Student: A phenylalanine on a helix of HypA, the hydrogenase maturation factor from Aquifex aeolicus, lies in the site this nanobody is designed to cover.

The target is MHEFSIVQSLLTLIEDYARENNAKSVTKVVVSIGVLSGVEPHLLEMAFNTFKEGTVAEKAELIMEIEKLKIKCMDCGKESEKEELNMLCPGCGSLNTQIISGQDMFLKSLELEVD

The starting binder is EVQLVESGGGLVQPGGSLRLSCAASGFTFSRYFMSWVRQAPGKGLEWVAVINYRGSGADYVDSVKGRFTISRDNAKKSLYLQMNSLRAEDTAVYYCARIDTTRLSDSDEDNVVRGQGTLVTVSS

The two are predicted to dock like this:
């Protein structure tokens, strides 16, 4: 399902990076999860722990950082971190806004054990 | 070209067993998670089992846990599904599927490459 593709993509990136750096193992994986990404952190963690078995990341700790919605107002230029998940600029009330963070999930960092 | 060819389906009585096989070609088999999905008559696709690219981690839909076992042989580029204690509700066309790499974002409908399928009928 959705979690399978996400975990496959994540583990593929991890294994490719580990191979490129001659890593013996991966000890920590930090991901950023945007509030609008559609990723459920609990489900991601369960799938990661299941499918990391037997890979270079088998013993890795998954750290998930939740990324809040941030918008830039194209009328007044203000950047705002939103608690309410709407596109209103809190400074001027404009709806002419762009998302600058909180929409995606990405691999933020890895800790590797290299021999 | 990517090819997935399923085999091993057939007619079996409730409580019986079947082993499905899938021969893969045209891609680096060991670089992909693999899956079995099924489609019962008049129903949509349902994932059944998924296995990581090393064959060391697997997960199953609840209705088949303890009865089905997914496995793979990367040297033979083959995927398997051992189906035990079969029930009438397991009647479906079973497809071997490759889980494609996707962006770490929301577009999962296009992430499955599958074969032509093999029919499993569980009936008295």
């Amino acid at each position: 399902m959705h979690e399978f593709s996400i975990v496959q993509s994540l583990l593929t990136l991890i294994e490719d990076y580990a191979r490129e750096n001659n890593a013996k193992s991966v000890t920590k994986v930090v991901v950023s999860i945007g509030v609008l990404s559609g990723v459920e952190p609990h489900l991601l963690e369960m799938a990661f722990n299941t499918f990391k078995e037997g890979t270079v990341a088998e013993k890795a700790e998954l750290i998930m950082e939740i990324e809040k919605l941030k918008i830039k107002c194209m009328d007044c230029g203000k950047e705002s971190e939103k608690e309410e998940l709407n596109m209103l600029c809190p400074g001027c009330g404009s709806l002419n806004t762009q998302i600058i963070s909180g929409q995606d999930m990405f691999l933020k960092s890895l800790e590797l054990e290299v021999d | 070209e990517v090819q997935l060819v399923e085999s091993g389906g057939g007619l079996v009585q409730p409580g019986g067993s079947l082993r499905l096989s899938c021969a893969a070609s045209g891609f680096t088999f060991s670089r992909y998670f693999m899956s079995w999905v099924r489609q019962a008559p008049g129903k949509g696709l349902e994932w059944v089992a998924v296995i990581n690219y090393r064959g060391s981690g697997a997960d199953y839909v609840d209705s088949v846990k303890g009865r089905f076992t997914i496995s793979r042989d990367n040297a033979k580029k083959s995927l398997y599904l051992q189906m035990n204690s079969l029930r009438a509700e397991d009647t479906a066309v079973y497809y071997c599927a490759r889980i494609d790499t996707t962006r770490l974002s929301d577009s999962d409908e296009d992430n499955v490459v599958r074969g032509q399928g093999t029919l499993v009928t569980v009936s008295s």

What meets that ring?

Tutor: That is target F51, and binder F33, V50, N52 and D59 gather around it. Numbering runs sequentially along each chain, with no antibody scheme. All structures and outcomes here are computed, not measured.

Student: Does R31W bind more tightly or more loosely than the start?

Tutor: More tightly, by prediction, so it becomes the reference, our best design so far. In CDR1, R31 forms a salt bridge with target D16 but sits near the like charge of R19. Tryptophan drops both and only grazes target Q8. The bridge seems dispensable, though the contacts don't clearly explain the gain.

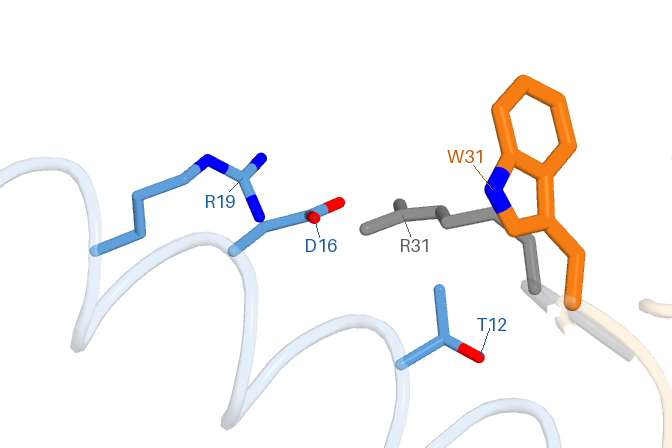
R31W beside target T12, D16 and R19, with the old side chain gray, the new one orange and target residues blue. Here and below, any dashes link polar atoms that lie close in one sampled model; a bond that most other predictions lack is treated as absent in the text.

Student: Is it true, as my colleague thinks, that S56A with T102G binds more poorly?

Tutor: No, it is predicted to bind more strongly, and both swaps join the reference. In CDR2, alanine rests against target E53, whose backbone serine hydrogen-bonded. In CDR3, glycine keeps the backbone hydrogen bond to target S9. Neither swap can take sole credit.

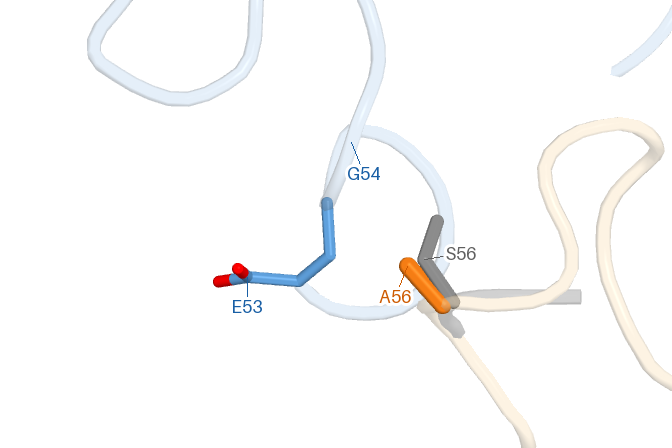
S56A beside target E53 and G54.

Student: Any binding benefit from D106P?

Tutor: No predicted benefit and no harm, so the reference stays. The CDR3 aspartate has no stable partner, whereas proline lies against target H2, I6, S37, G38 and V39. More contact need not mean a better design.

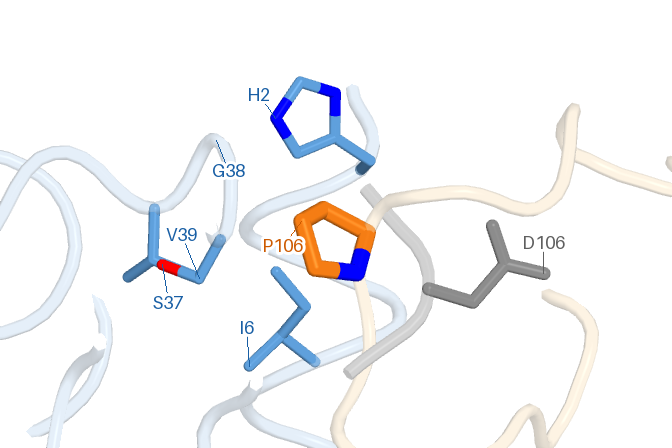
D106P with target H2, I6, S37, G38 and V39.

Student: Good or bad for binding: R103G?

Tutor: Neither, as modelled, and it isn't kept. The arginine holds nothing steadily, and glycine just brushes target S9. Elsewhere, binder Y53 trades its hydrogen bond with target E15 for one to the L11 backbone.

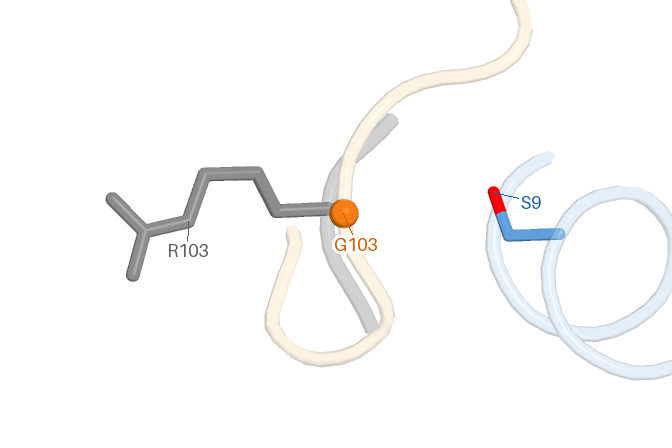
R103G beside target S9.

Student: Would W31R, A56S and S107D together mature affinity?

Tutor: No, predicted affinity stays flat, and the reference stands. R31 regains its salt bridge with target D16, still near R19, and S56 its bond to the target E53 backbone. Binder position 107, previously free, skims target H2.

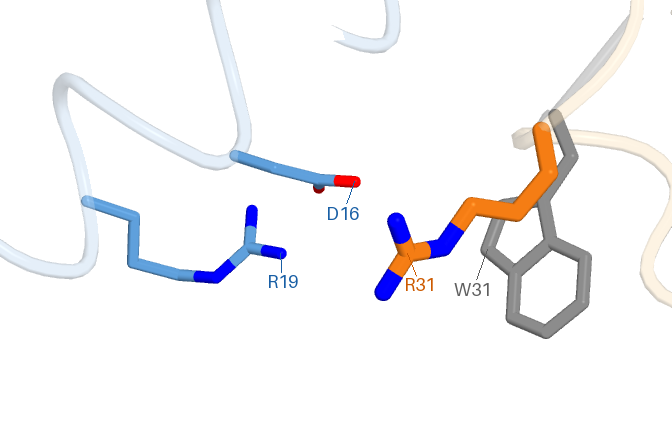
W31R beside target D16 and R19.

Student: Would W31R alone bind any differently?

Tutor: Essentially no differently in the model, so W31 stays. The bridge to target D16 replaces a faint touch on Q8, and framework W47 picks up target H2. Tryptophan's earlier advantage doesn't show here, so it may depend on the surrounding sequence.

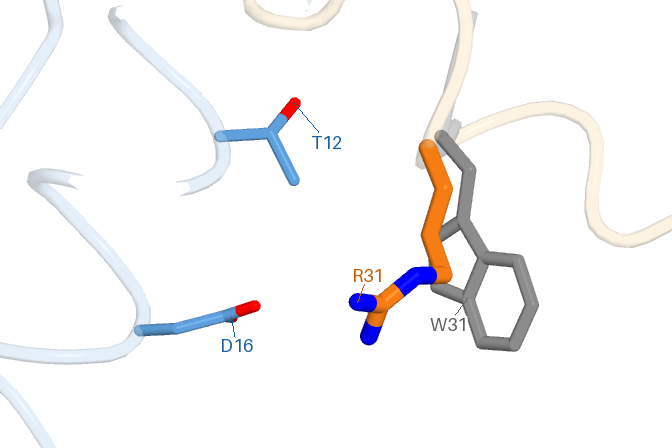
W31R beside target T12 and D16.

Student: Tighter or looser with Y32Q and S105V?

Tutor: Looser, by prediction, so both are dropped. Either residue at binder position 32 only grazes target Q8, and valine loses serine's light touch on target S37. The binder shifts and its D59 leaves target F51, which may matter, but the step doesn't separate the swaps.

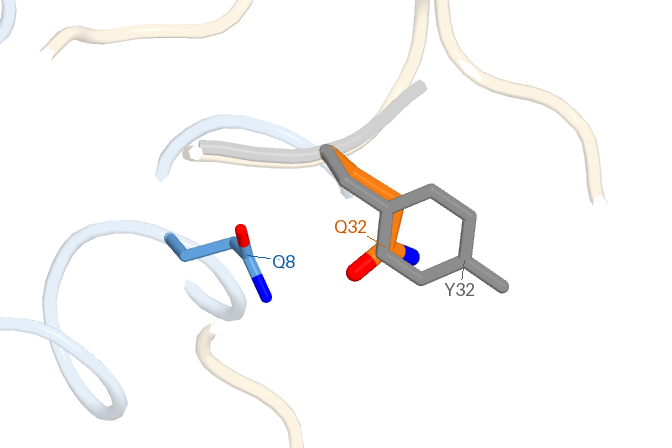
Y32Q beside target Q8.

Student: My colleague expects R54L to bind more poorly. Does it?

Tutor: No, computed binding is comparable, and R54 stays. Leucine gives up the salt bridge with target E15 and a hydrogen bond to the target G54 backbone, yet still lies against G54 and T55. That packing may suffice, or new contacts, including binder R103 on target H2 and I6, may compensate.

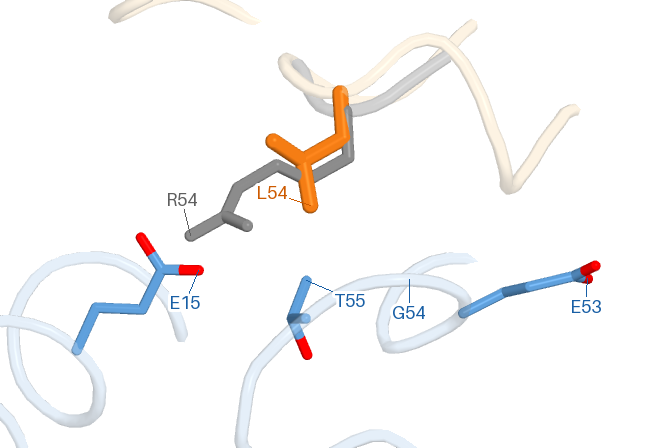
R54L with target E15, E53, G54 and T55.

Student: Any benefit from T101D, G102T and D110P?

Tutor: None predicted, nor any harm, and none is kept. Binder positions 101 and 110 touch the target only lightly before and after, while 102 loses its backbone bond to target S9. New CDR3 backbone bonds to target M1 and H2 may offset that.

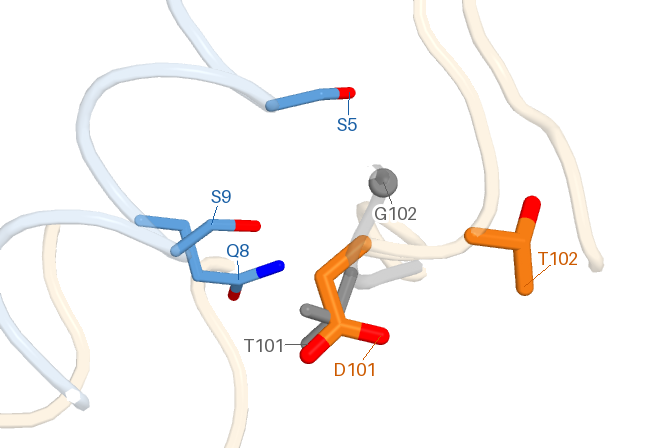
T101D and G102T beside target S5, Q8 and S9.

Student: Good or bad: W31S, G102I and D110P?

Tutor: Bad for predicted binding, so the reference holds. Serine, like tryptophan, merely brushes target Q8. Isoleucine keeps the backbone bond to target S9 and adds packing on S5, while proline settles more fully against target H2 and S5. These contacts don't explain the loss.

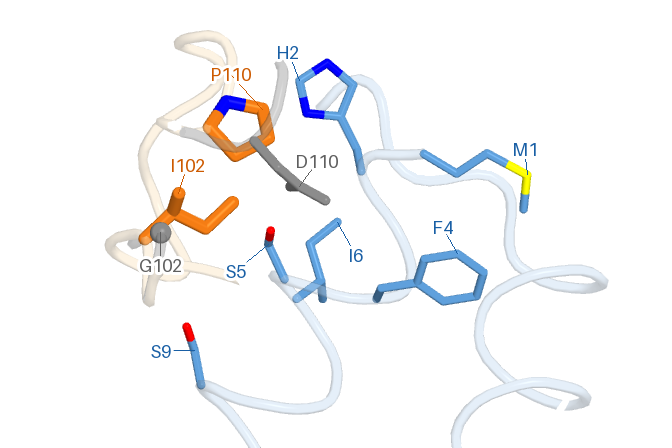
G102I and D110P with target M1, H2, F4, S5, I6 and S9.

Student: Would F33I with D106W count as affinity-maturing?

Tutor: No, predicted affinity erodes sharply, and the pair is discarded. In the reference, F33 lies against target Q8 and F51, while D106 has no lasting partner. The variant can't be placed reliably, so its contacts are unknown. Losing the aromatic ring is a plausible cause, but the bulky tryptophan could contribute.

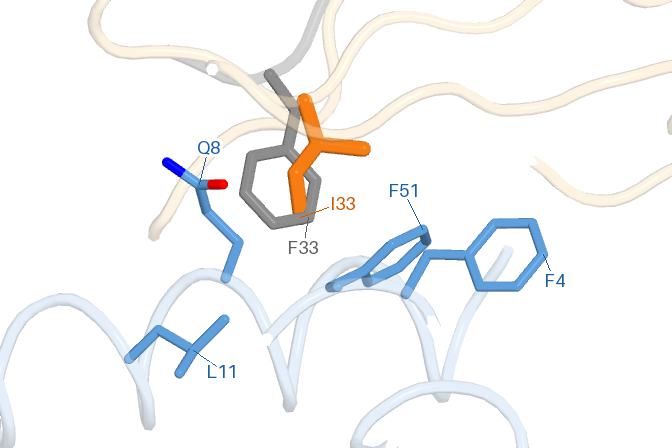
F33I with target F4, Q8, L11 and F51.

Student: Would G102V, D106P and D110P change binding?

Tutor: Yes, it is expected to weaken, so they aren't kept. Valine retains the backbone bond to target S9 and adds contact with S5 and I6. Both prolines gain packing, but binder I99 loses target F4. Both steps placing a hydrophobic side chain at 102 fare worse, perhaps because it suits the nearby target serines poorly, though neither isolates it.

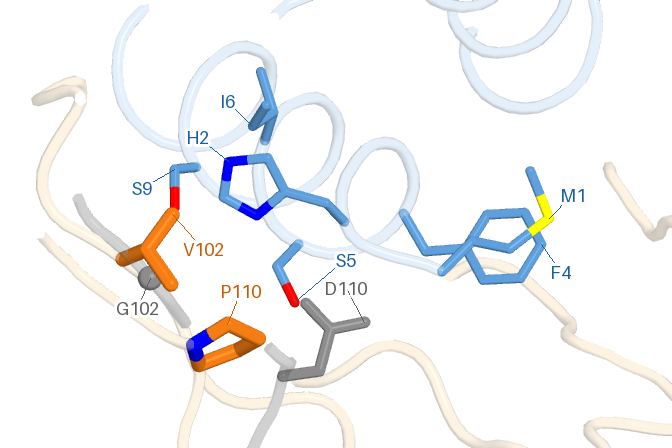
G102V and D110P with target M1, H2, F4, S5, I6 and S9.

Student: Does F33N with L104M bind more tightly or more loosely?

Tutor: Far more loosely, by prediction, and the reference stays. Asparagine hydrogen-bonds to target Q8 and still meets F51, but loses the ring's packing on Q8. Methionine nestles against target I6, L10, M105 and F106, where leucine made only glancing contact. Yet the binder shifts, its N52 losing packing on target F51 and its Y53 leaving E15. The ring may help seat CDR2.

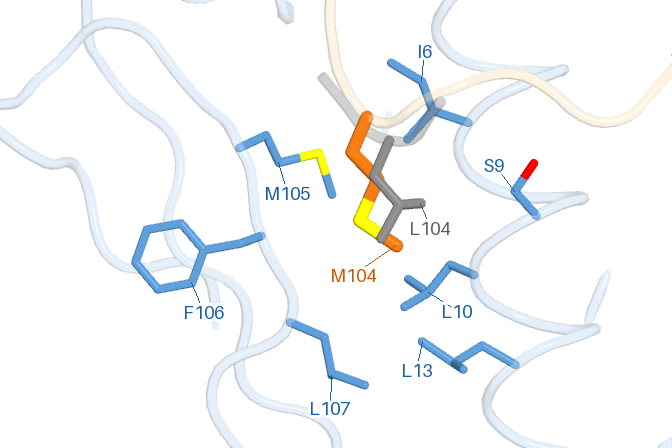
L104M with target I6, L10, M105, F106 and their neighbors.

Student: Is my colleague right that T101D, G102T and D106P bind more poorly?

Tutor: No, predicted binding is slightly stronger, and this becomes the reference. D101 turns a light touch into a hydrogen bond with target S9, while T102 loses its backbone bond there. Position 106 has no stable contact either way. Aspartate is a good acceptor for a serine hydroxyl, but these swaps appeared in neutral steps too, so the credit goes to the combination.

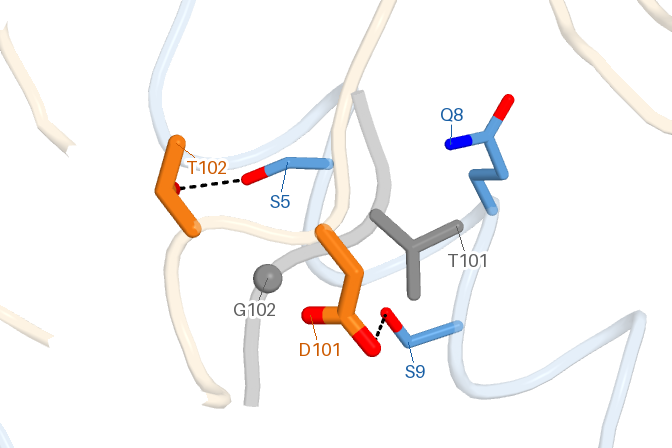
T101D and G102T beside target S5, Q8 and S9.

Student: Any benefit from G57V, A58V and D101T?

Tutor: None. They are a large predicted liability and are dropped. The small G57 and A58 skim target T50 and F51, and D101 bonds to target S9, but the variant has no trustworthy placement to compare. Two valines may crowd CDR2, though no swap is isolated.

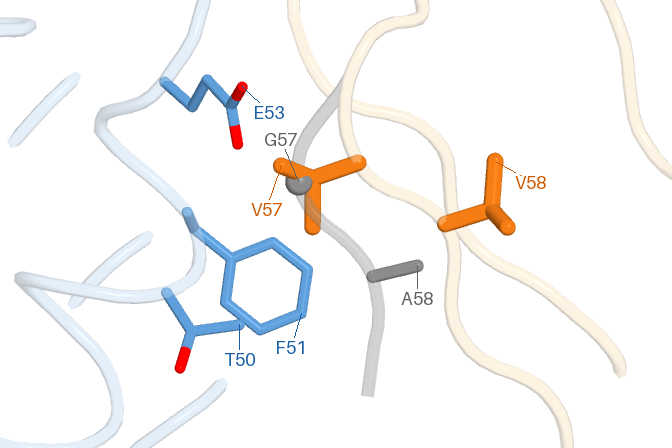
G57V and A58V beside target T50, F51 and E53.

Student: Is D108G good or bad?

Tutor: Neither, as computed, so D108 stays. Neither residue holds the target steadily. Binder D101 loses its bond to target S9 as other bonds appear, which suggests that bond isn't essential.

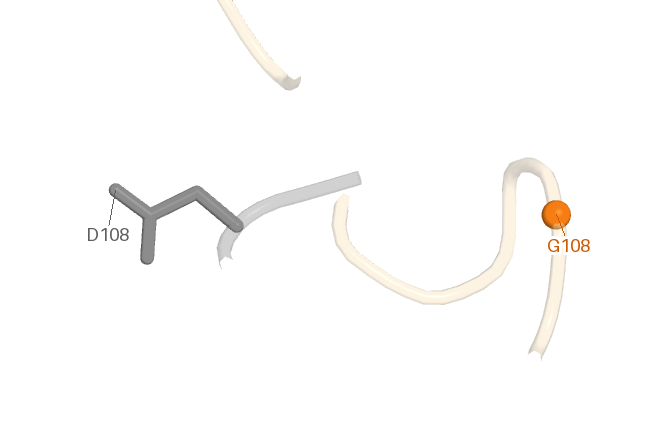
D108G, with the old binder laid onto the new pose and no target residue near enough to draw.

Student: Would W31S, P106D and D108G mature affinity?

Tutor: No, modelled affinity is level, and the reference is unchanged. Binder position 31 still only grazes target Q8, while 106 and 108 remain unengaged, which probably explains the tolerance.

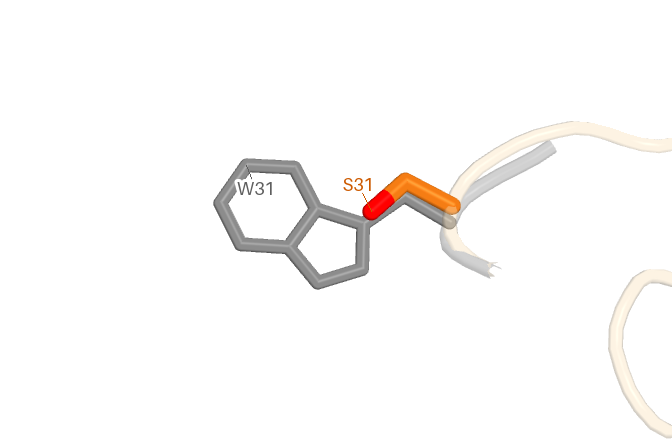
W31S, with no target residue near enough to draw.

Student: Would Y32S, F33N and G57T bind any differently?

Tutor: Yes, far more weakly in the prediction, so none is kept. Position 32 loses its faint touch on target Q8, and N33 again hydrogen-bonds to Q8 without packing there. Threonine engages target T50 and E53 more than glycine did. The binder shifts, and its R54 loses the bridge to target E15. Every step replacing F33 fares far worse, though always alongside other swaps.

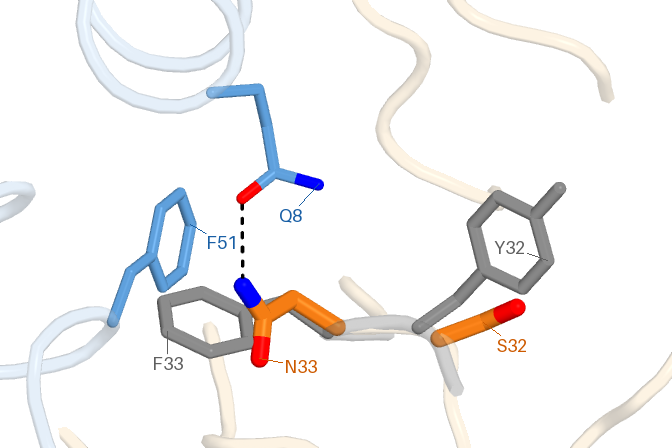
F33N and Y32S beside target Q8 and F51, with the old binder laid onto the new pose.

Student: Which design comes out best?

Tutor: The one carrying R31W, S56A, T101D and D106P, with threonine back at 102. It is predicted to bind far better than the start, with moderate confidence in the modelled interface.

Its sequence is EVQLVESGGGLVQPGGSLRLSCAASGFTFSWYFMSWVRQAPGKGLEWVAVINYRGAGADYVDSVKGRFTISRDNAKKSLYLQMNSLRAEDTAVYYCARIDDTRLSPSDEDNVVRGQGTLVTVSS

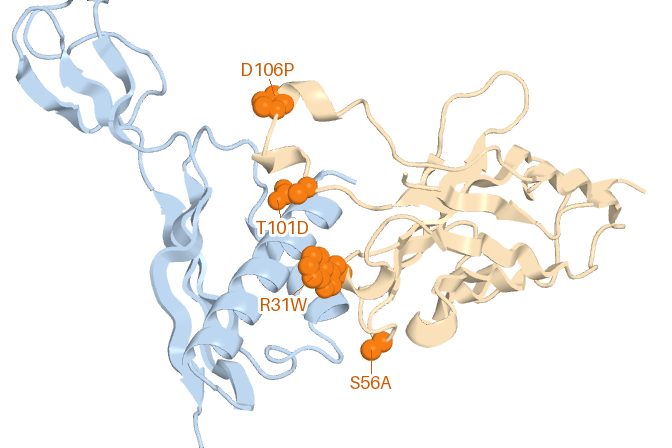
The final complex, with the target pale blue, the binder pale orange and side chains that differ from the start as orange spheres.

Student: So what does this target want from a binder?

Tutor: The predictions favor an aromatic and hydrophobic core, with binder F33, W47, V50 and I99 covering target F4, V7, Q8 and F51. Around it, binder N52 hydrogen-bonds to the target backbone at F51 and E53, and binder D59 rests on F51. Binder Y53 and R54 reach target E15, although leucine does about as well at 54. The best combination also has a small A56 against target E53 and an acceptor, D101, at target S9, while binder positions 31, 103, 106 and 108 tolerate some change.

The predictions lean against replacing the F33 ring, enlarging binder positions 57 and 58, putting isoleucine or valine at 102, or pairing Y32Q with S105V, though each warning rests on combined swaps. They seem to favor keeping CDR1 and CDR2 seated around target F51 over simply adding CDR3 contacts.